Notes on a three-helix minibinder against the COMM domain-containing protein 3 of Ostreococcus

The target here is COMM domain-containing protein 3 from the green alga Ostreococcus, possibly just one domain of it. The starting design was a 66-residue minibinder folded as three helices. Its second and third helices lay against the target, while the first sat behind them with no listed contact. Everything below, the poses as much as the verdicts on binding, came out of structure prediction, and nothing was measured at the bench. Residues are numbered sequentially along each chain.

Target sequence: MDLGASVRKRLESIDRCDANALNAVLSHVSSALTSKTTVEDAGEVLSTLEARDAVAGVSVTFVEAARRGFDGGDVASTLERDAGTSKTNAQRVAAAYEKIRGELERELRRHARSSAVKRLKSHACRADYVVSASANGDRREPAFHISWVLGDGSGNDERVNFMCDAEEMMHLVETLREACGASEALATR
Starting design: MKKLSEEIKSKFLALILEVKSKPTSDTIVDAIDKMYEILDETKATDEEKEVMQIYIKIIIFLLASN

Co-folded model of the target and the binder:
Amino acid sequence: MDLGASVRKRLESIDRCDANALNAVLSHVSSALTSKTTVEDAGEVLSTLEARDAVAGVSVTFVEAARRGFDGGDVASTLERDAGTSKTNAQRVAAAYEKIRGELERELRRHARSSAVKRLKSHACRADYVVSASANGDRREPAFHISWVLGDGSGNDERVNFMCDAEEMMHLVETLREACGASEALATR
Amino acid sequence: MKKLSEEIKSKFLALILEVKSKPTSDTIVDAIDKMYEILDETKATDEEKEVMQIYIKIIIFLLASN
């Protein structure tokens, strides 16, 4: 696994965290990436630049490892070799990765198998969004496909597509409905 | 009710679009830093920080697509 310079810089903050701070970082990353729960006390966990750097670096490392099928040993070796992380902290991070690895791999496969895409145009012209439910083989929960189109009316539309579970969808819809009213008005003029 | 201001939403979506043009681990962590700066500048509520996690997950998961 090859981590870029910006990621390696953020990972340096791992050893600047004491054990309690690192445990909070790892708990936050694990919750945020698995989509099953929202993170309690997110504001307190992310109150320092060091914790924010550690969260960003660890989150990207976990996703890179999971999409490549790496195990916790690979994560620990990468942190020690490429980011200079202490053996003790590299093992703590690796243990947290192993706890969520299966769920994270499932989430990544779900996002990679996007089946339908609709347009949502953003604030420059109008905000259009489409929500569709697609069948998947996982009986645990439905998958929702969201397409966002960002454009300024010049014909240079950009599209962001993602899939989410029912909990992620509920949070997104609630937030967008309440916060998005002014943006939709601007976008639809 | 959970709420994301139009300013924050607009800036987050612009960051996602920027990263999508070159989705590398480095561009993603740089964009995440900008998302935190936006939350600090706007004094985001705990509910807005929860919604931000959805956007952060989306941007990181760009590593898994095209």
């Amino acid at each position: 696994m090859d981590l870029g310079a910006s990621v390696r810089k953020r990972l340096e903050s791992i050893d600047r965290c004491d054990a309690n701070a690192l445990n909070a970082v790892l708990s936050h990353v694990s919750s945020a990436l698995t989509s099953k729960t929202t993170v309690e006390d997110a504001g307190e966990v992310l109150s320092t630049l060091e914790a924010r750097d550690a969260v960003a670096g660890v989150s990207v490392t976990f996703v890179e490892a999971a999409r490549r099928g790496f195990d916790g040993g690979d994560v620990a070796s990468t942190l020690e070799r490429d980011a200079g992380t202490s053996k003790t902290n590299a093992q703590r991070v690796a243990a947290a990765y192993e706890k969520i690895r299966g769920e994270l791999e499932r989430e990544l496969r779900r996002h990679a198998r996007s089946s339908a895409v609709k347009r949502l145009k953003s604030h420059a012209c109008r905000a259009d969004y489409v929500v569709s439910a697609s069948a998947n083989g996982d009986r645990r929960e439905p998958a929702f496909h969201i397409s966002w189109v960002l454009g300024d009316g010049s014909g240079n539309d950009e599209r962001v597509n993602f899939m989410c579970d029912a909990e992620e969808m509920m949070h997104l819809v609630e937030t967008l409905r309440e916060a998005c009213g002014a943006s939709e008005a601007l976008a639809t003029r | 009710m959970k709420k994301l201001s139009e300013e924050i939403k607009s800036k987050f979506l612009a960051l996602i679009l920027e990263v999508k043009s070159k989705p590398t681990s480095d561009t993603i962590v740089d964009a995440i830093d900008k998302m935190y700066e936006i939350l600090d500048e706007t004094k985001a509520t705990d509910e807005e920080k929860e919604v931000m996690q959805i956007y952060i997950k989306i941007i990181i998961f760009l590593l898994a697509s095209n």

In the starting design, helix 2 of the binder carried much of the polar contact. D26's side chain hydrogen-bonded to the backbone of target A5, S6 and V7. D30 and D33 both formed salt bridges with target R10, though D33 also sat near target D53, a like charge. D40 paired with target R52. Between them, V29 lay against target S6, V7, R10, A56 and V60. On helix 3, F61 was the big greasy contact, touching target V63, L104, E107, L108 and H111, with I60 and L63 beside it on V63.

The first variant was K57I/F61Y, both on helix 3. K57 only brushed the target, near A32, L33, T34, S35 and E107, while F61 held the broad contact just described. The K57I/F61Y variant's affinity for the target was estimated to be far lower than that of the running best, so the starting design stayed in place. The model gave no trustworthy placement for either new side chain. A plausible reason is that tyrosine put a polar hydroxyl into a mostly nonpolar spot, but K57I came along with it and the two can't be separated.

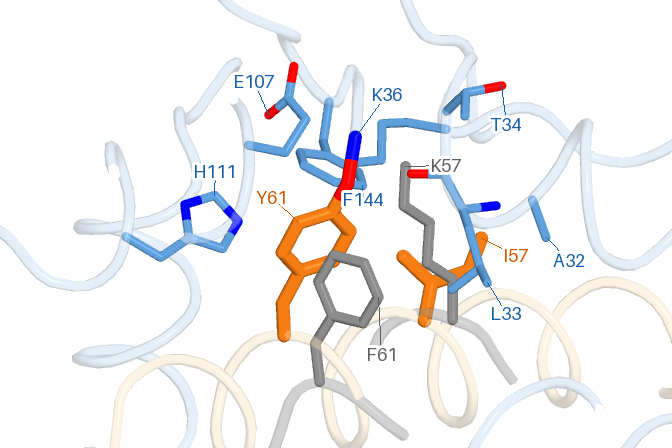
Close-up of F61Y and K57I, with the old side chains in gray, the new ones in orange and target residues, including L33, E107 and H111, in blue. Dashes in these pictures mark polar contacts in a single prediction; a bond that most other predictions lack is treated as absent in the text.

Next came K9H/D33N. K9, on helix 1, had no steady contact with the target; D33, on helix 2, held its salt bridge with target R10 close to the like-charged D53. Binding to the target under K9H/D33N was predicted to be severely impaired, and the starting design was kept. In the shifted pose H9 reached target H171, N33 touched R10 and hydrogen-bonded to D53, and the binder's S25 picked up a hydrogen bond to target E64. F61, however, lost its contacts with target L104 and E107. That lost nonpolar contact may be what hurt, though neither replacement was tested alone here.

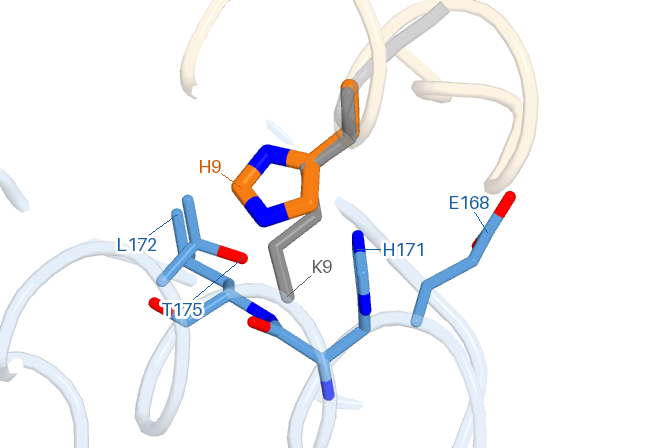
Close-up of K9H, with target residues E168, H171, L172 and T175 drawn.

K3M/S25I followed. K3, in the loop ahead of helix 1, touched nothing steadily, and S25, near the start of helix 2, made only light contact with target G4, V7, V60 and E64. If K3M/S25I were applied to the binder, binding would be expected to go down, and by a lot; the starting design remained the running best. I25 did settle against target L3, V7, V60 and E64, but neighboring D26 lost its hydrogen bonds to the backbone of A5 and S6 and its contact with G4. The likely reading is that the bulkier side chain at 25 pushed the helix off the spot D26 needed. M3 still touched nothing.

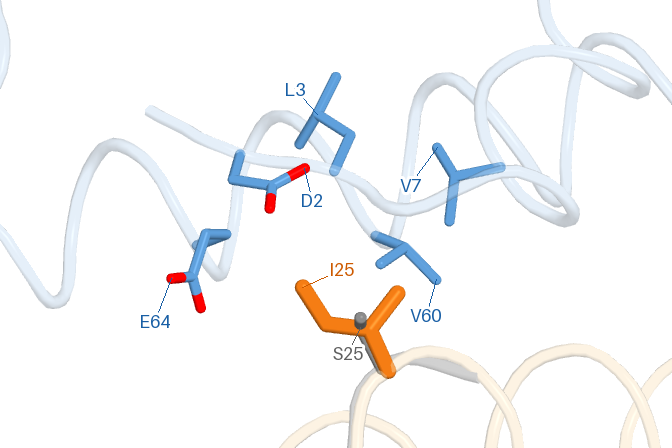
Close-up of S25I, with target residues D2, L3, V7, V60 and E64 drawn.

The S25P/K49Q variant went back to position 25. S25's contacts were the light ones above, and K49, on helix 3, lay against target G43. The binder bearing S25P/K49Q was predicted to outperform the running best, and it became the new one. P25 now rested on target V60, Q49 only grazed G43, and the binder's L63 let go of target E64. Proline is compact and nonpolar, which suits a valine neighbor, and it is usually tolerated near the start of a helix. That is a guess about one half of a pair, since K49Q was never tried separately.

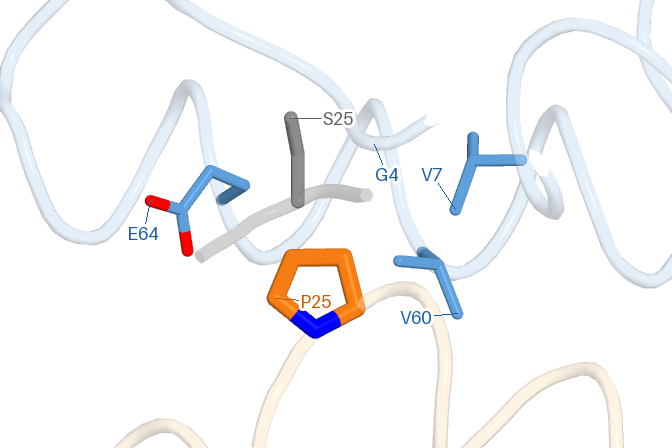
Close-up of S25P, with target residues G4, V7, V60 and E64 drawn.

On that background, I60A/A64L changed two helix 3 positions. I60 lay against target V63, while A64 was only lightly in touch with R67, L108 and A112. The I60A/A64L variant's affinity for the target was estimated to be higher than that of the running best, and both replacements were carried forward. A60 kept just a light touch on target L33 and V63, but L64 now lay firmly against L108 and H111. The pose shifted, so that the binder's Q53 and I56 both reached target A32 and K57 formed a salt bridge with target E107. Perhaps the smaller residue at 60 let the helix settle closer while leucine filled space at 64; the pair was only seen together.

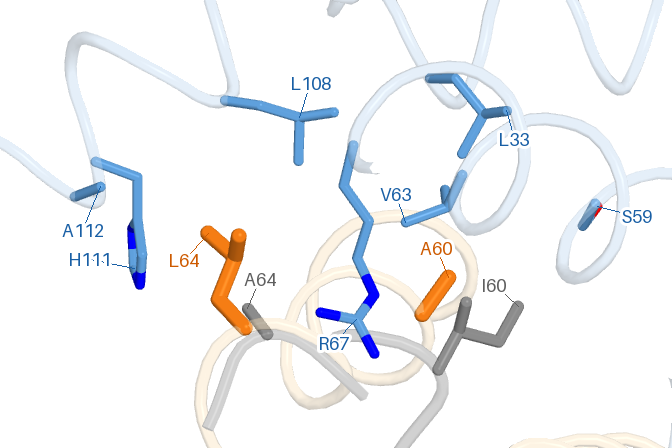
Close-up of A64L and I60A, with target residues including L33, V63, R67, L108 and H111 drawn.

Then came Q49Y/I56T, also on helix 3. Q49 had no steady contact by this point, and I56 lay against target A32. Binding to the target under Q49Y/I56T was predicted to be impaired, so the I60A/A64L design stayed the running best. Y49 only skimmed target R52, and T56 only skimmed S59. Y36 of the binder gained target L46, but Q53 lost H28. Threonine is smaller and more polar than isoleucine, which probably explains the weaker hold at 56, although Q49Y may have contributed.

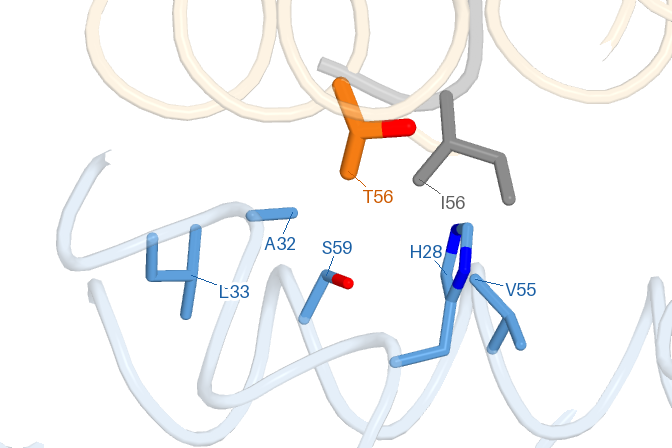
Close-up of I56T, with target residues H28, A32, L33, V55 and S59 drawn.

L17F/D40Q paired a helix 1 position with one on helix 2. L17 had no steady contact with the target, while D40 held the salt bridge to target R52. If L17F/D40Q were applied, binding would be expected to drop sharply, and the running best was unchanged. No reliable placement came out for either new side chain. Glutamine carries no charge and so can't form a salt bridge with R52, which is a reasonable suspect, but the extra bulk of F17 can't be ruled out.

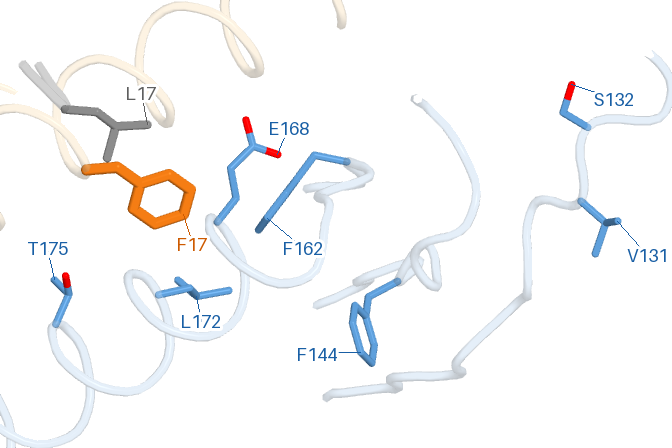
Close-up of L17F, with target residues including F144, F162, L172 and T175 drawn.

V29Q was a single replacement in the middle of helix 2, where V29 touched target S6, V7, R10, A56 and V60. The binder bearing V29Q was predicted to underperform the running best by a wide margin, and it was dropped. The model could not settle on a dependable pose for it. Because nothing else changed, the loss belongs to this position: a longer, polar side chain seems a poor match for a site lined by V7, A56 and V60.

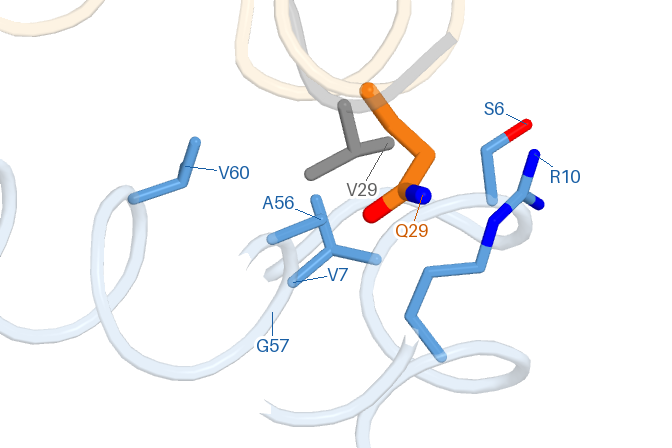
Close-up of V29Q, with target residues S6, V7, R10, A56, G57 and V60 drawn.

L64Y was another single replacement, at the helix 3 position where L64 lay against target L108 and H111. The L64Y variant's affinity for the target was estimated to be far lower than that of the running best, so leucine stayed. On paper Y64 looked busy, with a hydrogen bond to the backbone of target R67 and contact with R67, L108 and A112, though the contact with H111 was gone. Those contacts don't explain so large a drop, and I would not push a reason beyond saying that tyrosine is bigger and more polar than leucine.

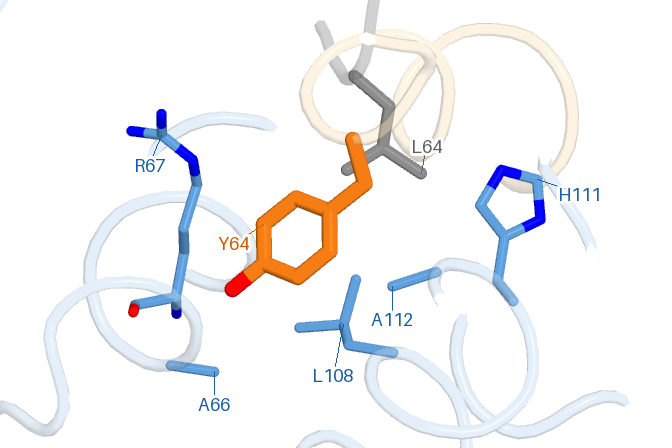
Close-up of L64Y, with target residues A66, R67, L108, H111 and A112 drawn.

P25L/F61K touched both binding helices. P25 was in light contact with target V7 and V60, and F61 lay against V63, L104, E107 and L108. Binding to the target under P25L/F61K was predicted to be badly impaired, and the running best held. Neither new side chain had a placement worth trusting. Lysine puts a charge where a nonpolar ring had been sitting among V63, L104 and L108, which probably cost a good deal, but P25L was in the same variant.

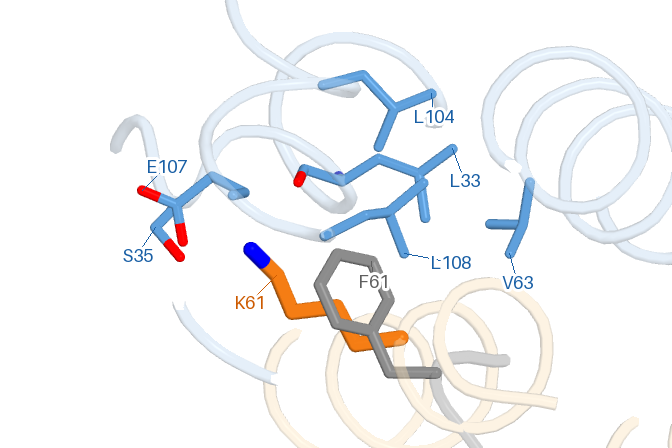
Close-up of F61K, with target residues L33, S35, V63, L104, E107 and L108 drawn.

D33I was tried alone on helix 2. As before, D33 formed a salt bridge with target R10 and sat near the like-charged D53. If D33I were applied to the binder, binding would be expected to go up, and this variant became the running best. I33 lay against target R10, D53 and A56. The pose shifted a little, and the binder's D30 lost its own salt bridge with R10. So two salt bridges went and the prediction still improved. Nonpolar contact with A56, which the earlier N33 did not show, is the likeliest compensation.

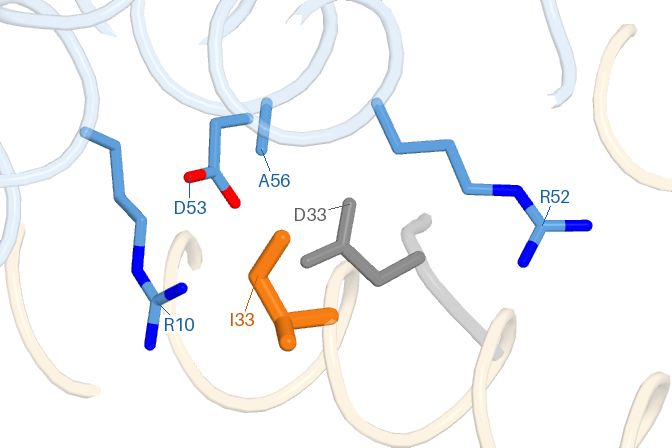
Close-up of D33I, with target residues R10, R52, D53 and A56 drawn.

With isoleucine now at 33, Y36F/S65L was next. Y36, on helix 2, lay against target R52, and S65, near the end of helix 3, touched nothing steadily. The binder bearing Y36F/S65L was predicted to perform about like the running best, so it was not carried forward. F36 kept R52 and added target L46 and V55, Q53 gained S31, and L65 still touched nothing. Phenylalanine keeps the aromatic ring and loses only the hydroxyl, which may be why so little changed.

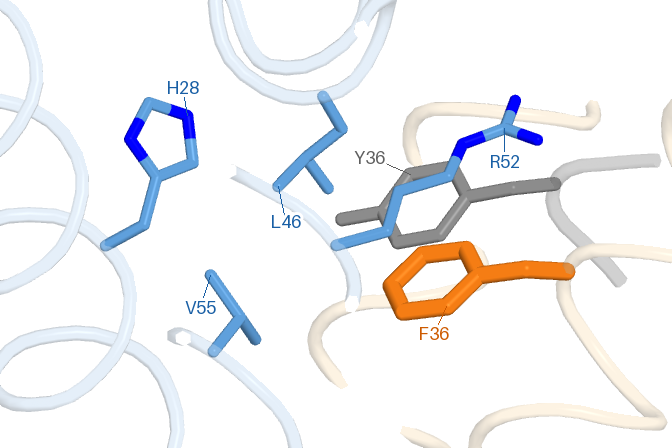
Close-up of Y36F, with target residues H28, L46, R52 and V55 drawn.

D46K reversed a charge near the start of helix 3, at a position with no steady target contact. The D46K variant's affinity for the target was estimated to be close to that of the running best, which stayed as it was. K46 made no steady contact either. Elsewhere, the binder's M1 touched target M163 and its E6 came near D165, a like charge. A side chain that doesn't reach the target would be expected to matter little.

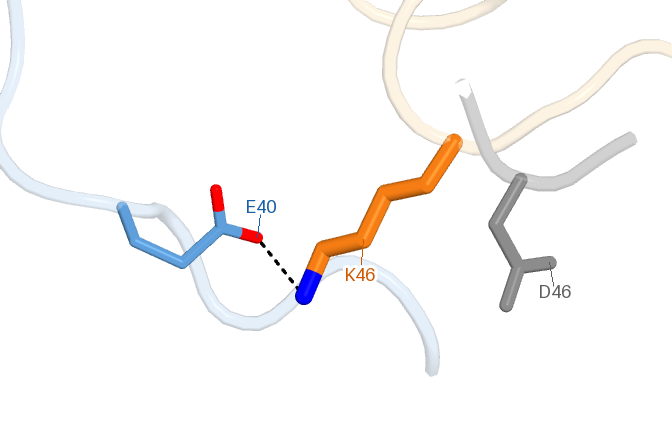
Close-up of D46K, with target residue E40 drawn.

V29A/A44N returned to the middle of helix 2. V29 still had its contacts with target S6, V7, R10, A56 and V60, while A44, in the loop between helices 2 and 3, had none. Binding to the target under V29A/A44N was predicted to be impaired, and the running best was kept. A29 only grazed V7, A56 and V60, N44 touched nothing, and the whole pose came out different. Alanine is probably too small to fill the space valine did, though A44N may share the blame.

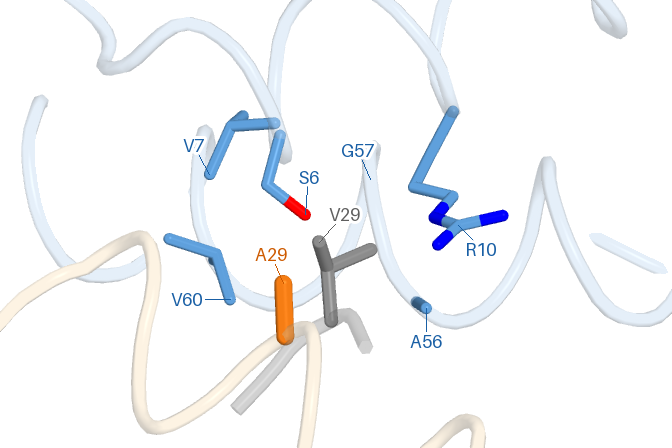
Close-up of V29A, with target residues S6, V7, R10, A56, G57 and V60 drawn.

Y36F/E48N brought phenylalanine back at 36 with a different partner. Y36 lay against target R52, and E48, on helix 3, had no steady contact. If Y36F/E48N were applied, binding would be expected to fall a long way, so the D33I design remained the running best. Yet F36 touched L46 and R52, Q49 gained target A42, and M52 gained L46. The contacts don't account for the result. Since Y36F had been about neutral alongside S65L, suspicion leans toward E48N or the combination, but E48N was not isolated.

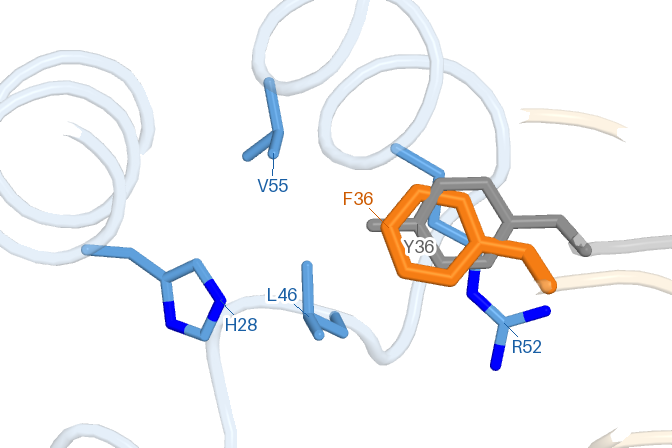
Close-up of Y36F in the variant that also carried E48N, with target residues H28, L46, R52 and V55 drawn.

L13A/I28V trimmed two side chains. L13, on helix 1, had no steady target contact, and I28, on helix 2, lay against target V60. The binder bearing L13A/I28V was predicted to perform about like the running best, and it was not adopted. V28 still sat against V60, A13 touched nothing, and small gains appeared where P25 met target E64 and L64 met R67. Valine is only slightly smaller than isoleucine and just as nonpolar, which fits the flat result.

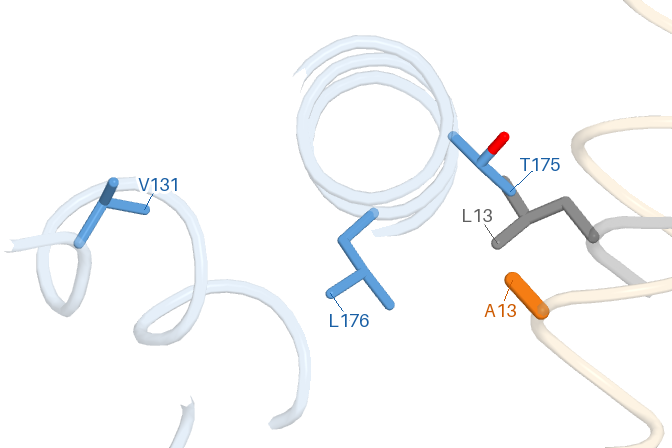
Close-up of L13A, with target residues V131, T175 and L176 drawn.

A44N/D46K combined two positions seen before, one in the loop and one on helix 3, neither with a steady target contact. The A44N/D46K variant's affinity for the target was estimated to be lower than that of the running best, which therefore stood. Neither new side chain reached the target, yet the pose came out different, so direct contacts offer no explanation. D46K alone had been about neutral, which points toward A44N or the pairing, without proving either.

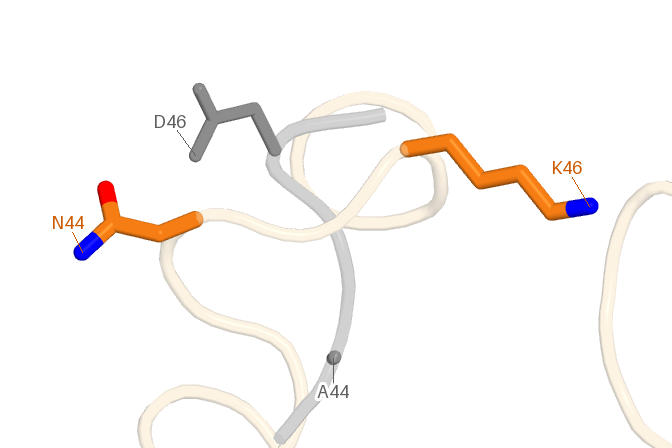
Close-up of D46K and A44N, where no target residue is close enough to be drawn.

The overall best was therefore the D33I design, carrying S25P/K49Q/I60A/A64L/D33I relative to the start. It was predicted to bind far better than the starting design.

Final design: MKKLSEEIKSKFLALILEVKSKPTPDTIVDAIIKMYEILDETKATDEEQEVMQIYIKIIAFLLLSN

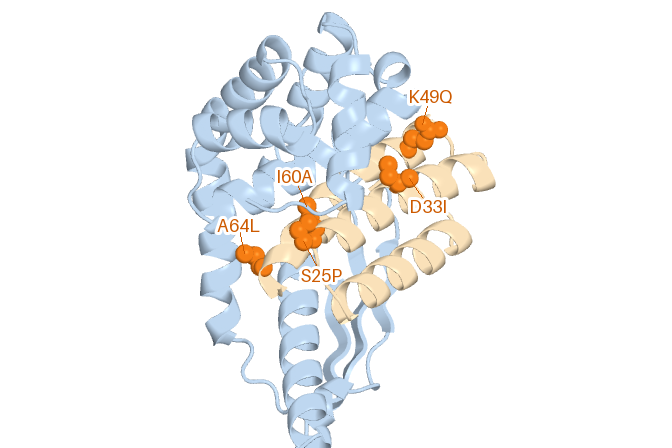
The whole final complex, with the target in pale blue, the binder in pale orange and the side chains that differ from the start as orange spheres.

So what does this target seem to want? The predictions favor a nonpolar face on helix 2, set against target V7, A56 and V60. Valine at 29 is the clearest case: glutamine alone was predicted to be far worse, and alanine looked too small, though it came with A44N. Isoleucine at 33 beat aspartate on its own, despite the lost salt bridges. At 28, either isoleucine or valine seems fine. At 25, compact proline is favored over isoleucine or leucine, though each was tested with a partner. I would keep D26 for its hydrogen bonds to the target's backbone, and D40 for its salt bridge with R52, while noting that D26 was never varied and D40 only in a pair.

On helix 3, the predictions favor leucine at 64 against target L108 and H111; tyrosine there was clearly disfavored. Phenylalanine at 61 looks worth protecting, since both tyrosine and lysine did badly, each in a pair. Alanine at 60 came in with the useful leucine, so its own share is unknown. Isoleucine at 56 and lysine at 57, near target A32 and E107, are best left alone on similarly paired evidence.

What to avoid is polar or charged side chains in the greasy spots, and oversized ones where the fit is tight. Be careful, too, with positions that touch nothing: D46K was harmless alone, but variants carrying A44N or E48N were predicted to do worse for reasons the contacts don't show.